An antibody Fv against DNA polymerase III subunit beta, one swap at a time

The starting design is an antibody Fv, a pair of heavy and light variable domains, modelled against bacterial DNA polymerase III subunit beta. It sits across a patch of helices, strands and loops, with both chains touching the target. Every structure described here, and every rise, fall or tie in binding, is a computational estimate and not a measurement.

The target sequence, which may be a single domain of the protein: MRAEIATRRDEIAELCRRHGVARLEIFGSAARGTDFDPATSDADFLVEFDPSREHMTFKELFAFENALAAALGREVDVLSDLPKNKYLLASINECREIVYEA

The starting design: VH: QVQLVQSGAEVKKPGSSVKVSCKASGYNFNSGYISWVRQAPGQGLEWMGRILPKLGWANYAQKFQGRVTITADKSTSTAYMELSSLRSEDTAVYYCARPGEGNEMKGGLDYWGQGTTVTVSS VL: QSVLTQPPSASGTPGQRVTISCSGSSSNIGVEYVNWYQQLPGTAPKLLIYDDNKRPRGVPDRFSGSKSGTSASLAISGLQSEDEADYYCAALDSYSYDMVFGGGIKLTVL

Predicted complex (target, then binder):
Amino acid sequence: MRAEIATRRDEIAELCRRHGVARLEIFGSAARGTDFDPATSDADFLVEFDPSREHMTFKELFAFENALAAALGREVDVLSDLPKNKYLLASINECREIVYEA
Amino acid sequence: QVQLVQSGAEVKKPGSSVKVSCKASGYNFNSGYISWVRQAPGQGLEWMGRILPKLGWANYAQKFQGRVTITADKSTSTAYMELSSLRSEDTAVYYCARPGEGNEMKGGLDYWGQGTTVTVSS
Amino acid sequence: QSVLTQPPSASGTPGQRVTISCSGSSSNIGVEYVNWYQQLPGTAPKLLIYDDNKRPRGVPDRFSGSKSGTSASLAISGLQSEDEADYYCAALDSYSYDMVFGGGIKLTVL
């Protein structure tokens, strides 16, 4: 996990609590740390919210994504469901790391 | 200036497949989703699915699960929609469309291709 | 069957105000942004209203959107003959993760 992300874990945890997130994982280049371009790479996340909720709306995902982008000072992508494409899912599972868990 | 330019009209037989292309220019192709929307003659708009080109992550409307494949080629800034097992009711105009920057989770489709007519007849 | 419900047609005379309705559910219109599209004959749809009530650059202010509960409305004031078109409401659906459209409404200017 890139230091730009890892040094912000406490701030990320606060955002996760505020937005009802139960688990946040980082994947992709920001998780690997070896092929991350600080100038151009997004940080990619998988989100699971509190199972007591029925669902997370697109408005709620958008609000969380914006808050996370602001805290990290970069563009982020937040996926609320695991991909159905088995090759993409395998790629994510190869290098995913917990950032926050309630 | 954002442009979405689609491939030309196609005439297909039932049971075959069609692959429509959508070449994007004037923005960062990797940022944001591209959707595919179709319209049968005299009918309304129907969302088929979308792709996030950065990740190759596609989502499909339940109606098209198993028949539609949406892909992206980042090197050519081109999205593709392939529909298999064609029937006469798949005769439609097929559009690619995308949100403006920052609107990906709001659902607005700011930019539309010119449409590709696909005719399925025996 | 469209997920969002619109009447199939509406009509008005030049200069009138016309309101076009769209009915959805708590999983789409009730919790997500509503967008409206105008489609002139033989052309691709054009984004007319976004974020429930906002107009893209170049859309006249006689077009306005509103939302209440699980229903949305498009109002056209000062109706003009060039407003004769098909109009679609749309929203994301938070349960299916699909984009859903209304069936479209044909507006005739008499």

Binder residues carry the prefix H: or L: for the heavy or light chain, and target residues have no prefix. Numbering runs sequentially along each chain and follows no antibody scheme.

In CDR-H2, H:Lys54 forms salt bridges with Asp42, Asp44 and Asp77, while H:Leu55 and H:Trp57 cover a hydrophobic surface made of Phe27, Leu79, Pro83 and Leu88. CDR-H3 rests on Leu61 and Phe62. The light chain's CDR-L1 and CDR-L3 gather around the stretch from His55 to Lys59, where a target loop runs into a helix. Each mutant is ranked against the baseline, meaning the best design so far.

With L:D93Y introduced, the predicted affinity for the target falls sharply. L:Asp93, in CDR-L3, only grazes Phe58, yet with tyrosine there the binder has no reliable modelled position. So slight a contact does not explain the loss. The aspartate may help shape its own loop.

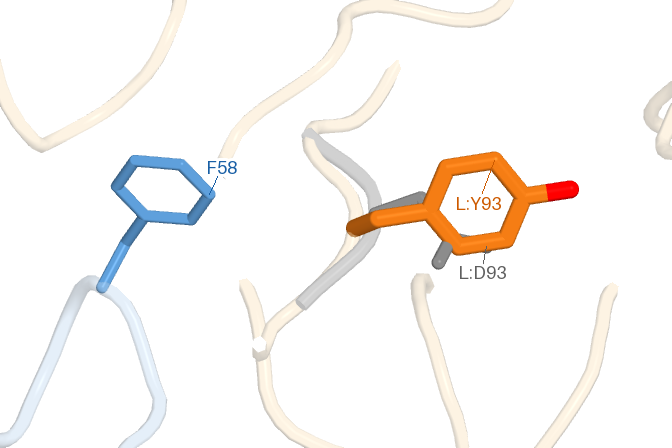
L:D93Y laid onto the baseline's pose near Phe58, with the old side chain in gray, the new one in orange and the target in blue. Dashes in these pictures mark polar contacts in a single prediction; the discussion ignores those that don't recur across predictions.

In the L:E32L mutant, binding is predicted to be far weaker than in the baseline. L:Glu32, in CDR-L1, lies against Thr57 and Phe58 and hydrogen bonds to the backbone of Phe58 and Lys59. A carboxylate suits the start of a helix, where backbone NH groups lack their usual partners. Leucine cannot accept those bonds, a likely reason the mutant finds no convincing fit.

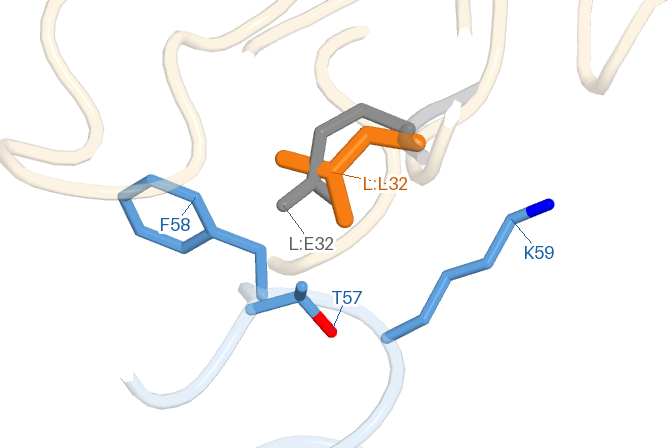
L:E32L laid onto the baseline's pose, with Thr57, Phe58 and Lys59.

The L:S94G swap underperforms the baseline by a wide computed margin. L:Ser94 in CDR-L3 rests on Thr57, and with glycine the placement of the binder becomes uncertain. Glycine both removes the side chain and loosens the backbone, and either could be responsible.

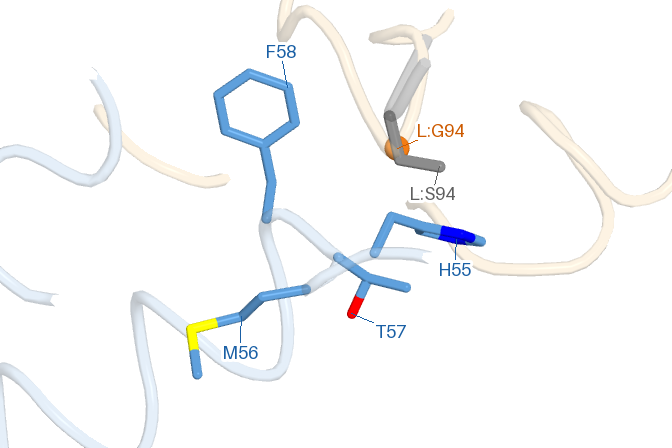
L:S94G laid onto the baseline's pose, beside His55, Met56, Thr57 and Phe58.

The predicted outcome for H:W57S, compared with the baseline, is a large loss. H:Trp57 spreads its rings over Leu79, Pro83 and Leu88, whereas the serine mutant cannot be placed with confidence. A small polar side chain probably leaves too much of this greasy surface uncovered.

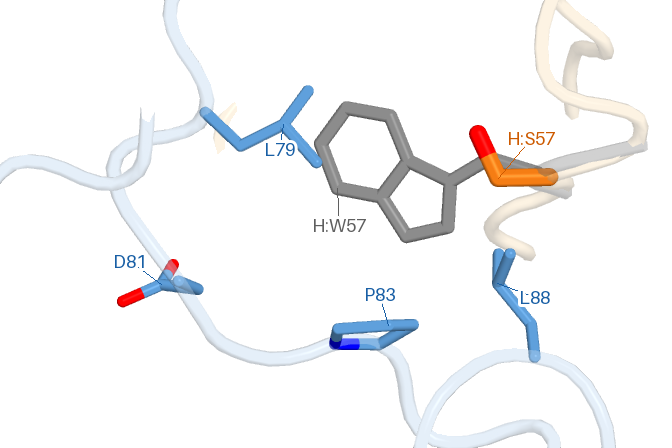
H:W57S laid onto the baseline's pose, with Leu79, Asp81, Pro83 and Leu88.

With L:Y97I in place, the modelled affinity holds about steady. L:Tyr97 in CDR-L3 leans on Phe58, and isoleucine does the same. That contact apparently does not require an aromatic ring. A tie does not displace the baseline, so the starting design stays.

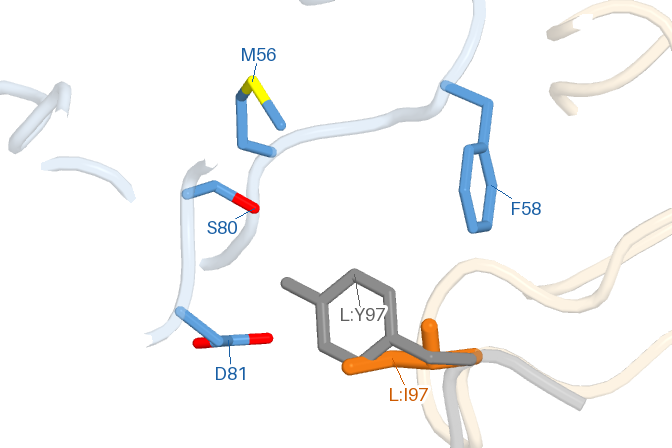
L:Y97I among Met56, Phe58, Ser80 and Asp81.

In the L:D93F mutant, the expected hold on the target is far weaker than the baseline's. The aspartate's glancing contact with Phe58 gives way to a complex with no dependable arrangement. Phenylalanine is tyrosine without the hydroxyl, so that group is unlikely to be the trouble in L:D93Y.

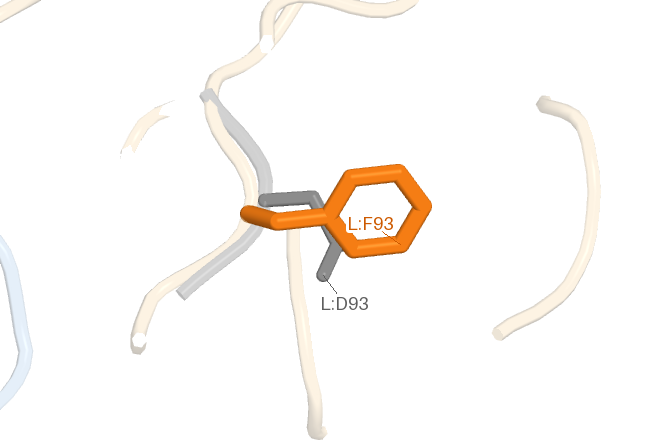
L:D93F laid onto the baseline's pose, with no target residue close enough to draw.

L:D93K ranks far below the baseline in predicted binding. Lysine is flexible and charged, quite unlike the aromatic rings, yet it too leaves the binder without a trustworthy pose. Since L:Asp93 hardly meets Phe58, the shared result suggests a structural role for a short, acidic side chain. Every replacement tried is both larger and no longer negative, so size and charge cannot be separated.

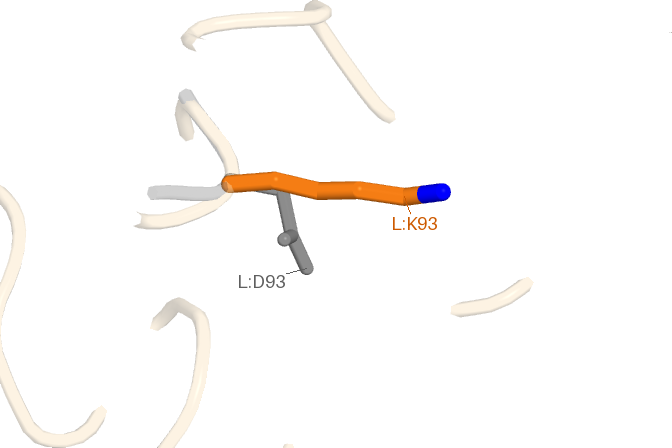
L:D93K laid onto the baseline's pose, with no target residue within drawing range.

For H:R50L, the computed result against the baseline is a heavy loss. H:Arg50 in CDR-H2 only brushes Phe58, and the leucine mutant has no well-defined position on the target. The direct contact cannot account for this. The arginine may support neighbouring loops or the local balance of charge.

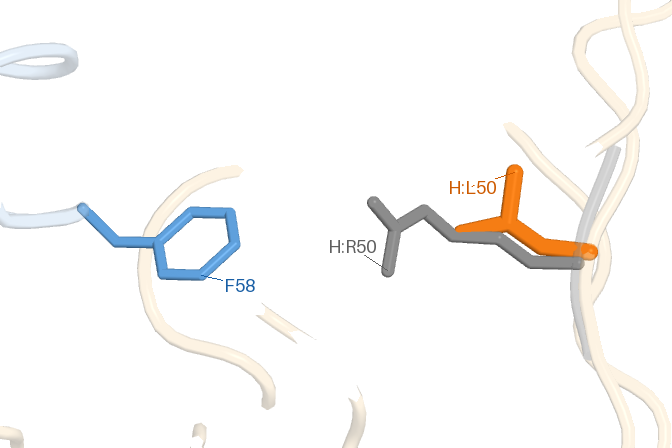
H:R50L laid onto the baseline's pose, near Phe58.

With L:Y95K introduced, predicted affinity stays roughly where it is. L:Tyr95 in CDR-L3 lies against His55, and lysine keeps that contact while adding a salt bridge to Glu54. Salt bridges often earn little because both partners must give up some water, which may be the case here. The swap is not kept.

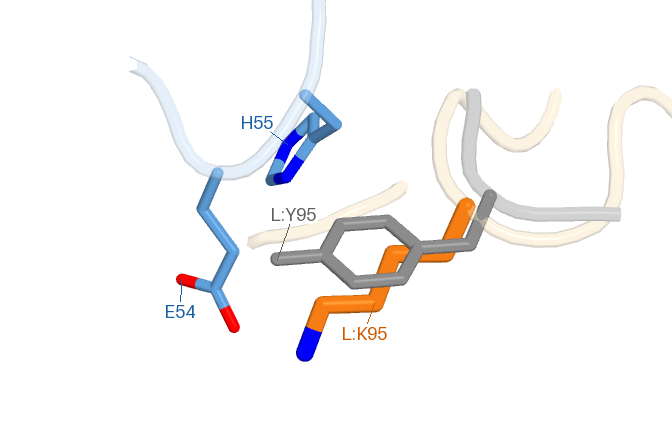
L:Y95K beside Glu54 and His55.

In the H:W57Y mutant, modelled binding is stronger than in the baseline. Tyrosine keeps the tryptophan's packing against Leu79 and Pro83, though not against Leu88 in this model, so the contacts alone do not explain the gain. Taken with the serine result, it suggests that the site needs a sizeable ring and that tyrosine fits more comfortably. This mutant becomes the baseline.

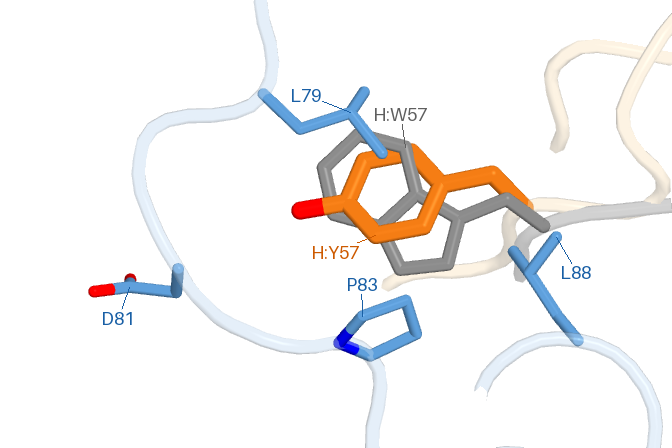
H:W57Y with Leu79, Asp81, Pro83 and Leu88.

H:M105L roughly matches the new baseline in computed binding. H:Met105 in CDR-H3 sits against Leu61 and Phe62, and leucine touches the same residues. These hydrophobic side chains are similar in size and seem interchangeable here. Methionine stays.

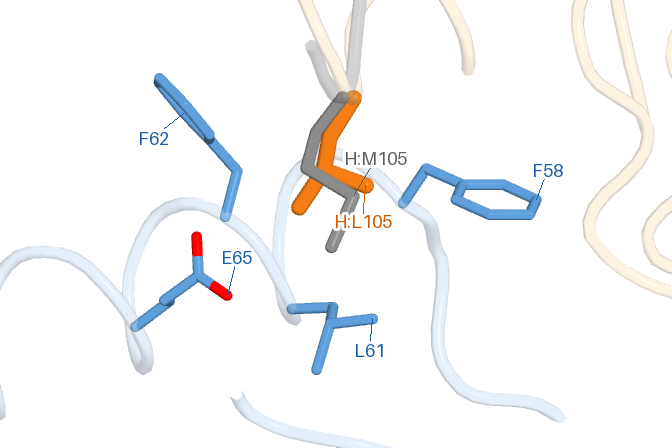
H:M105L facing Phe58, Leu61, Phe62 and Glu65.

The predicted outcome for L:Y97R, set against the baseline, is a large gain. Where tyrosine simply rests on Phe58, arginine keeps that packing, hydrogen bonds to Ser80 and the backbone of Met56, and forms a salt bridge with Asp81. Elsewhere, H:Leu52 now meets Asp77, and H:Tyr57 hydrogen bonds to the backbone of Asp81.

Tyrosine, isoleucine and arginine all touch Phe58, so the advantage probably comes from arginine's charged tip. It can donate hydrogen bonds in several directions, and here it links separate target loops. The swap joins H:W57Y in the baseline.

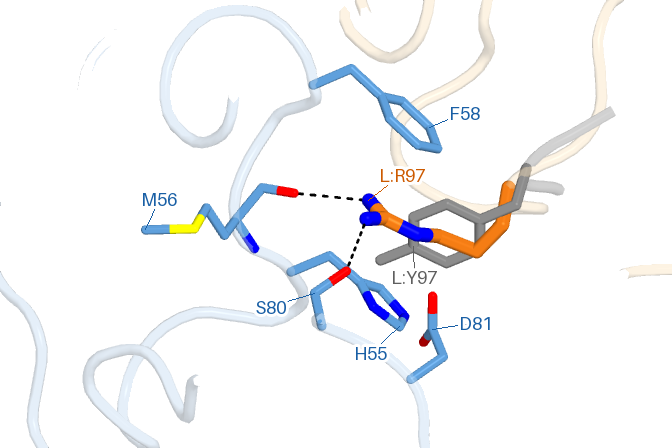
L:Y97R among His55, Met56, Phe58, Ser80 and Asp81.

With H:G102L added, the expected affinity is about unchanged. H:Gly102 in CDR-H3 scarcely reaches Phe62, and leucine makes no consistent contact with the target, so its bulk seems to go unused. Elsewhere, H:Gln65 comes against Lys84 and L:Arg97 loses its salt bridge to Asp81. The baseline keeps glycine.

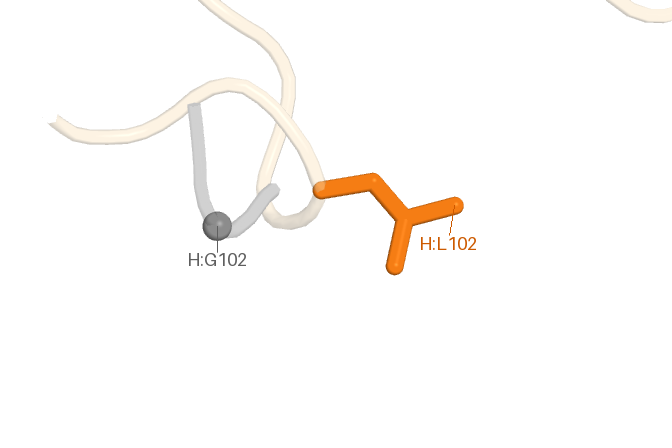
H:G102L, with no target residue near enough to show.

In the H:G107D mutant, predicted binding is tighter than in the baseline. H:Gly107 in CDR-H3 has no lasting contact with the target, whereas aspartate settles against Phe62. The surrounding contacts shift too: H:Lys106 gains a salt bridge to Glu65 and a hydrogen bond to Asn66, L:Leu92 reaches Phe62, and H:Met105 lets go of Leu61 and Phe62.

Aspartate is no natural partner for a phenyl ring, so the benefit may be indirect. Replacing a flexible glycine could favor a loop shape that presents H:Lys106 to the helix. The swap is carried forward.

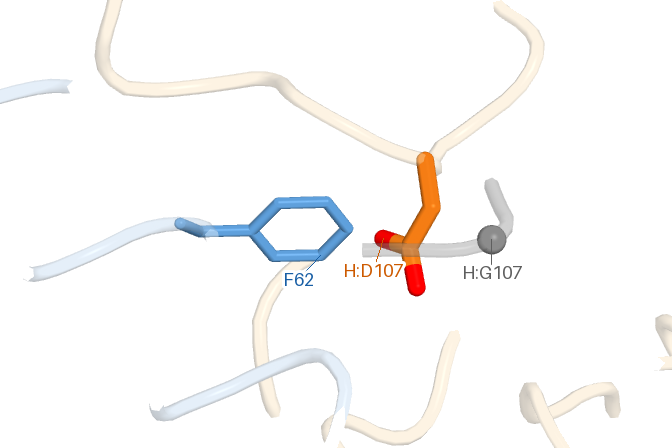
H:G107D next to Phe62.

H:Y57N underperforms the baseline in modelled affinity. In this baseline, H:Tyr57 covers Leu79, Pro83 and Leu88 and hydrogen bonds to the backbone of Asp81. Asparagine retains only Pro83, and the salt bridge from L:Arg97 to Asp81 also disappears. As with serine, a small polar residue seems unable to do the work of a ring, and tyrosine remains.

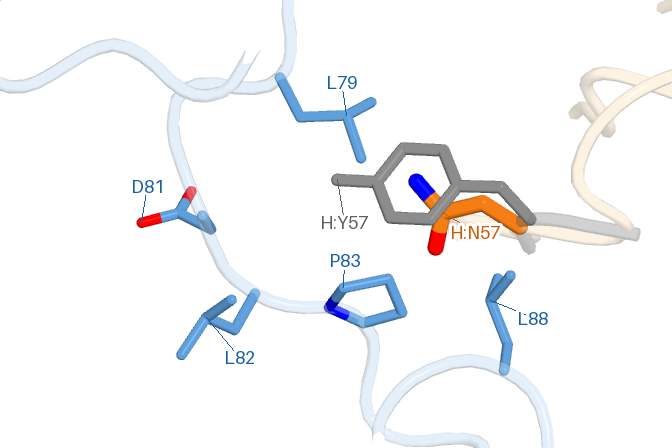
H:Y57N with Leu79, Asp81, Leu82, Pro83 and Leu88.

The computed outcome for H:G56K, relative to the baseline, is a wash. Glycine and lysine alike only skim Leu88 from this spot in CDR-H2. H:Leu55 picks up contact with Asp44, and L:Arg97 touches His55 as L:Tyr95 leaves it. The lysine finds no charged partner on the target and appears merely tolerated, and the baseline stands.

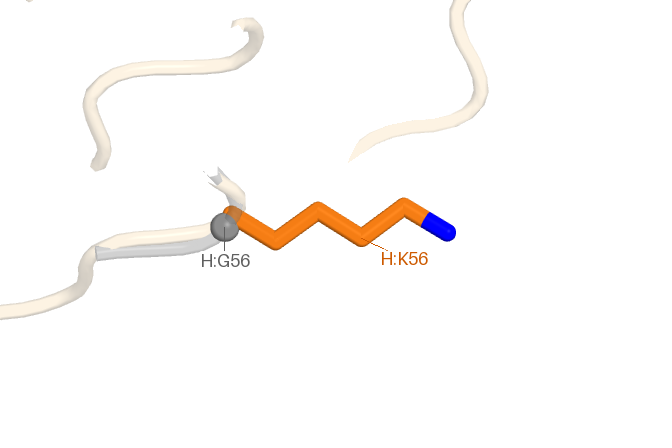
H:G56K, with no target residue close enough to appear.

The top-ranked design in the series is H:W57Y + H:G107D + L:Y97R. It is predicted to bind far better than the start, and its interface is modelled with confidence.

Its sequence: VH: QVQLVQSGAEVKKPGSSVKVSCKASGYNFNSGYISWVRQAPGQGLEWMGRILPKLGYANYAQKFQGRVTITADKSTSTAYMELSSLRSEDTAVYYCARPGEGNEMKDGLDYWGQGTTVTVSS VL: QSVLTQPPSASGTPGQRVTISCSGSSSNIGVEYVNWYQQLPGTAPKLLIYDDNKRPRGVPDRFSGSKSGTSASLAISGLQSEDEADYYCAALDSYSRDMVFGGGIKLTVL

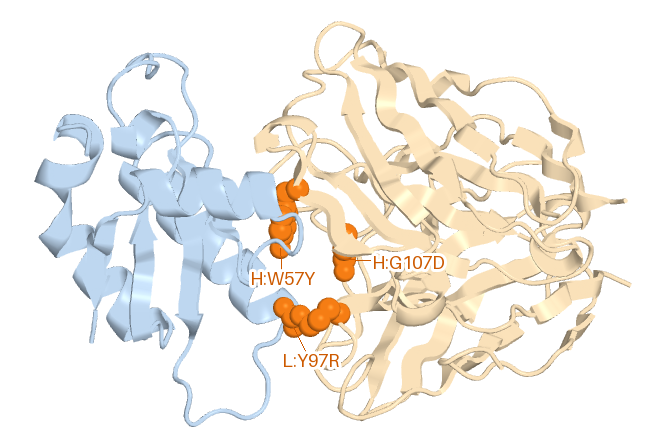
The whole final complex, with the target in pale blue, the binder in pale orange and the side chains changed by H:W57Y + H:G107D + L:Y97R as orange spheres.

What this target wants, according to the predictions, is cover for its hydrophobic patches with well-placed polar groups alongside. In CDR-H2, they favor an aromatic ring at H:57 over Leu79, Pro83 and Leu88, with tyrosine ahead of tryptophan. Nearby, H:Leu55 covers Phe27 and Leu79, and the positive H:Lys54 meets the target's cluster of aspartates, though no swap tests either.

Around Phe58, the predictions favor arginine at L:97, which packs on the ring while reaching Met56, Ser80 and Asp81, and glutamate at L:32 to accept hydrogen bonds from the start of the helix. Farther along that helix, they favor aspartate over glycine at H:107 against Phe62, in a loop where H:Lys106 engages Glu65 and Asn66, and H:Asn103 also meets Asn66.

The same predictions argue against small polar residues at H:57, leucine at L:32 and glycine at L:94. They also favor leaving L:Asp93 and H:Arg50 alone, even though both make little contact with the target. Extra bulk at H:102, leucine at H:105 and lysine at H:56 or L:95 are tolerated, but bring no expected gain.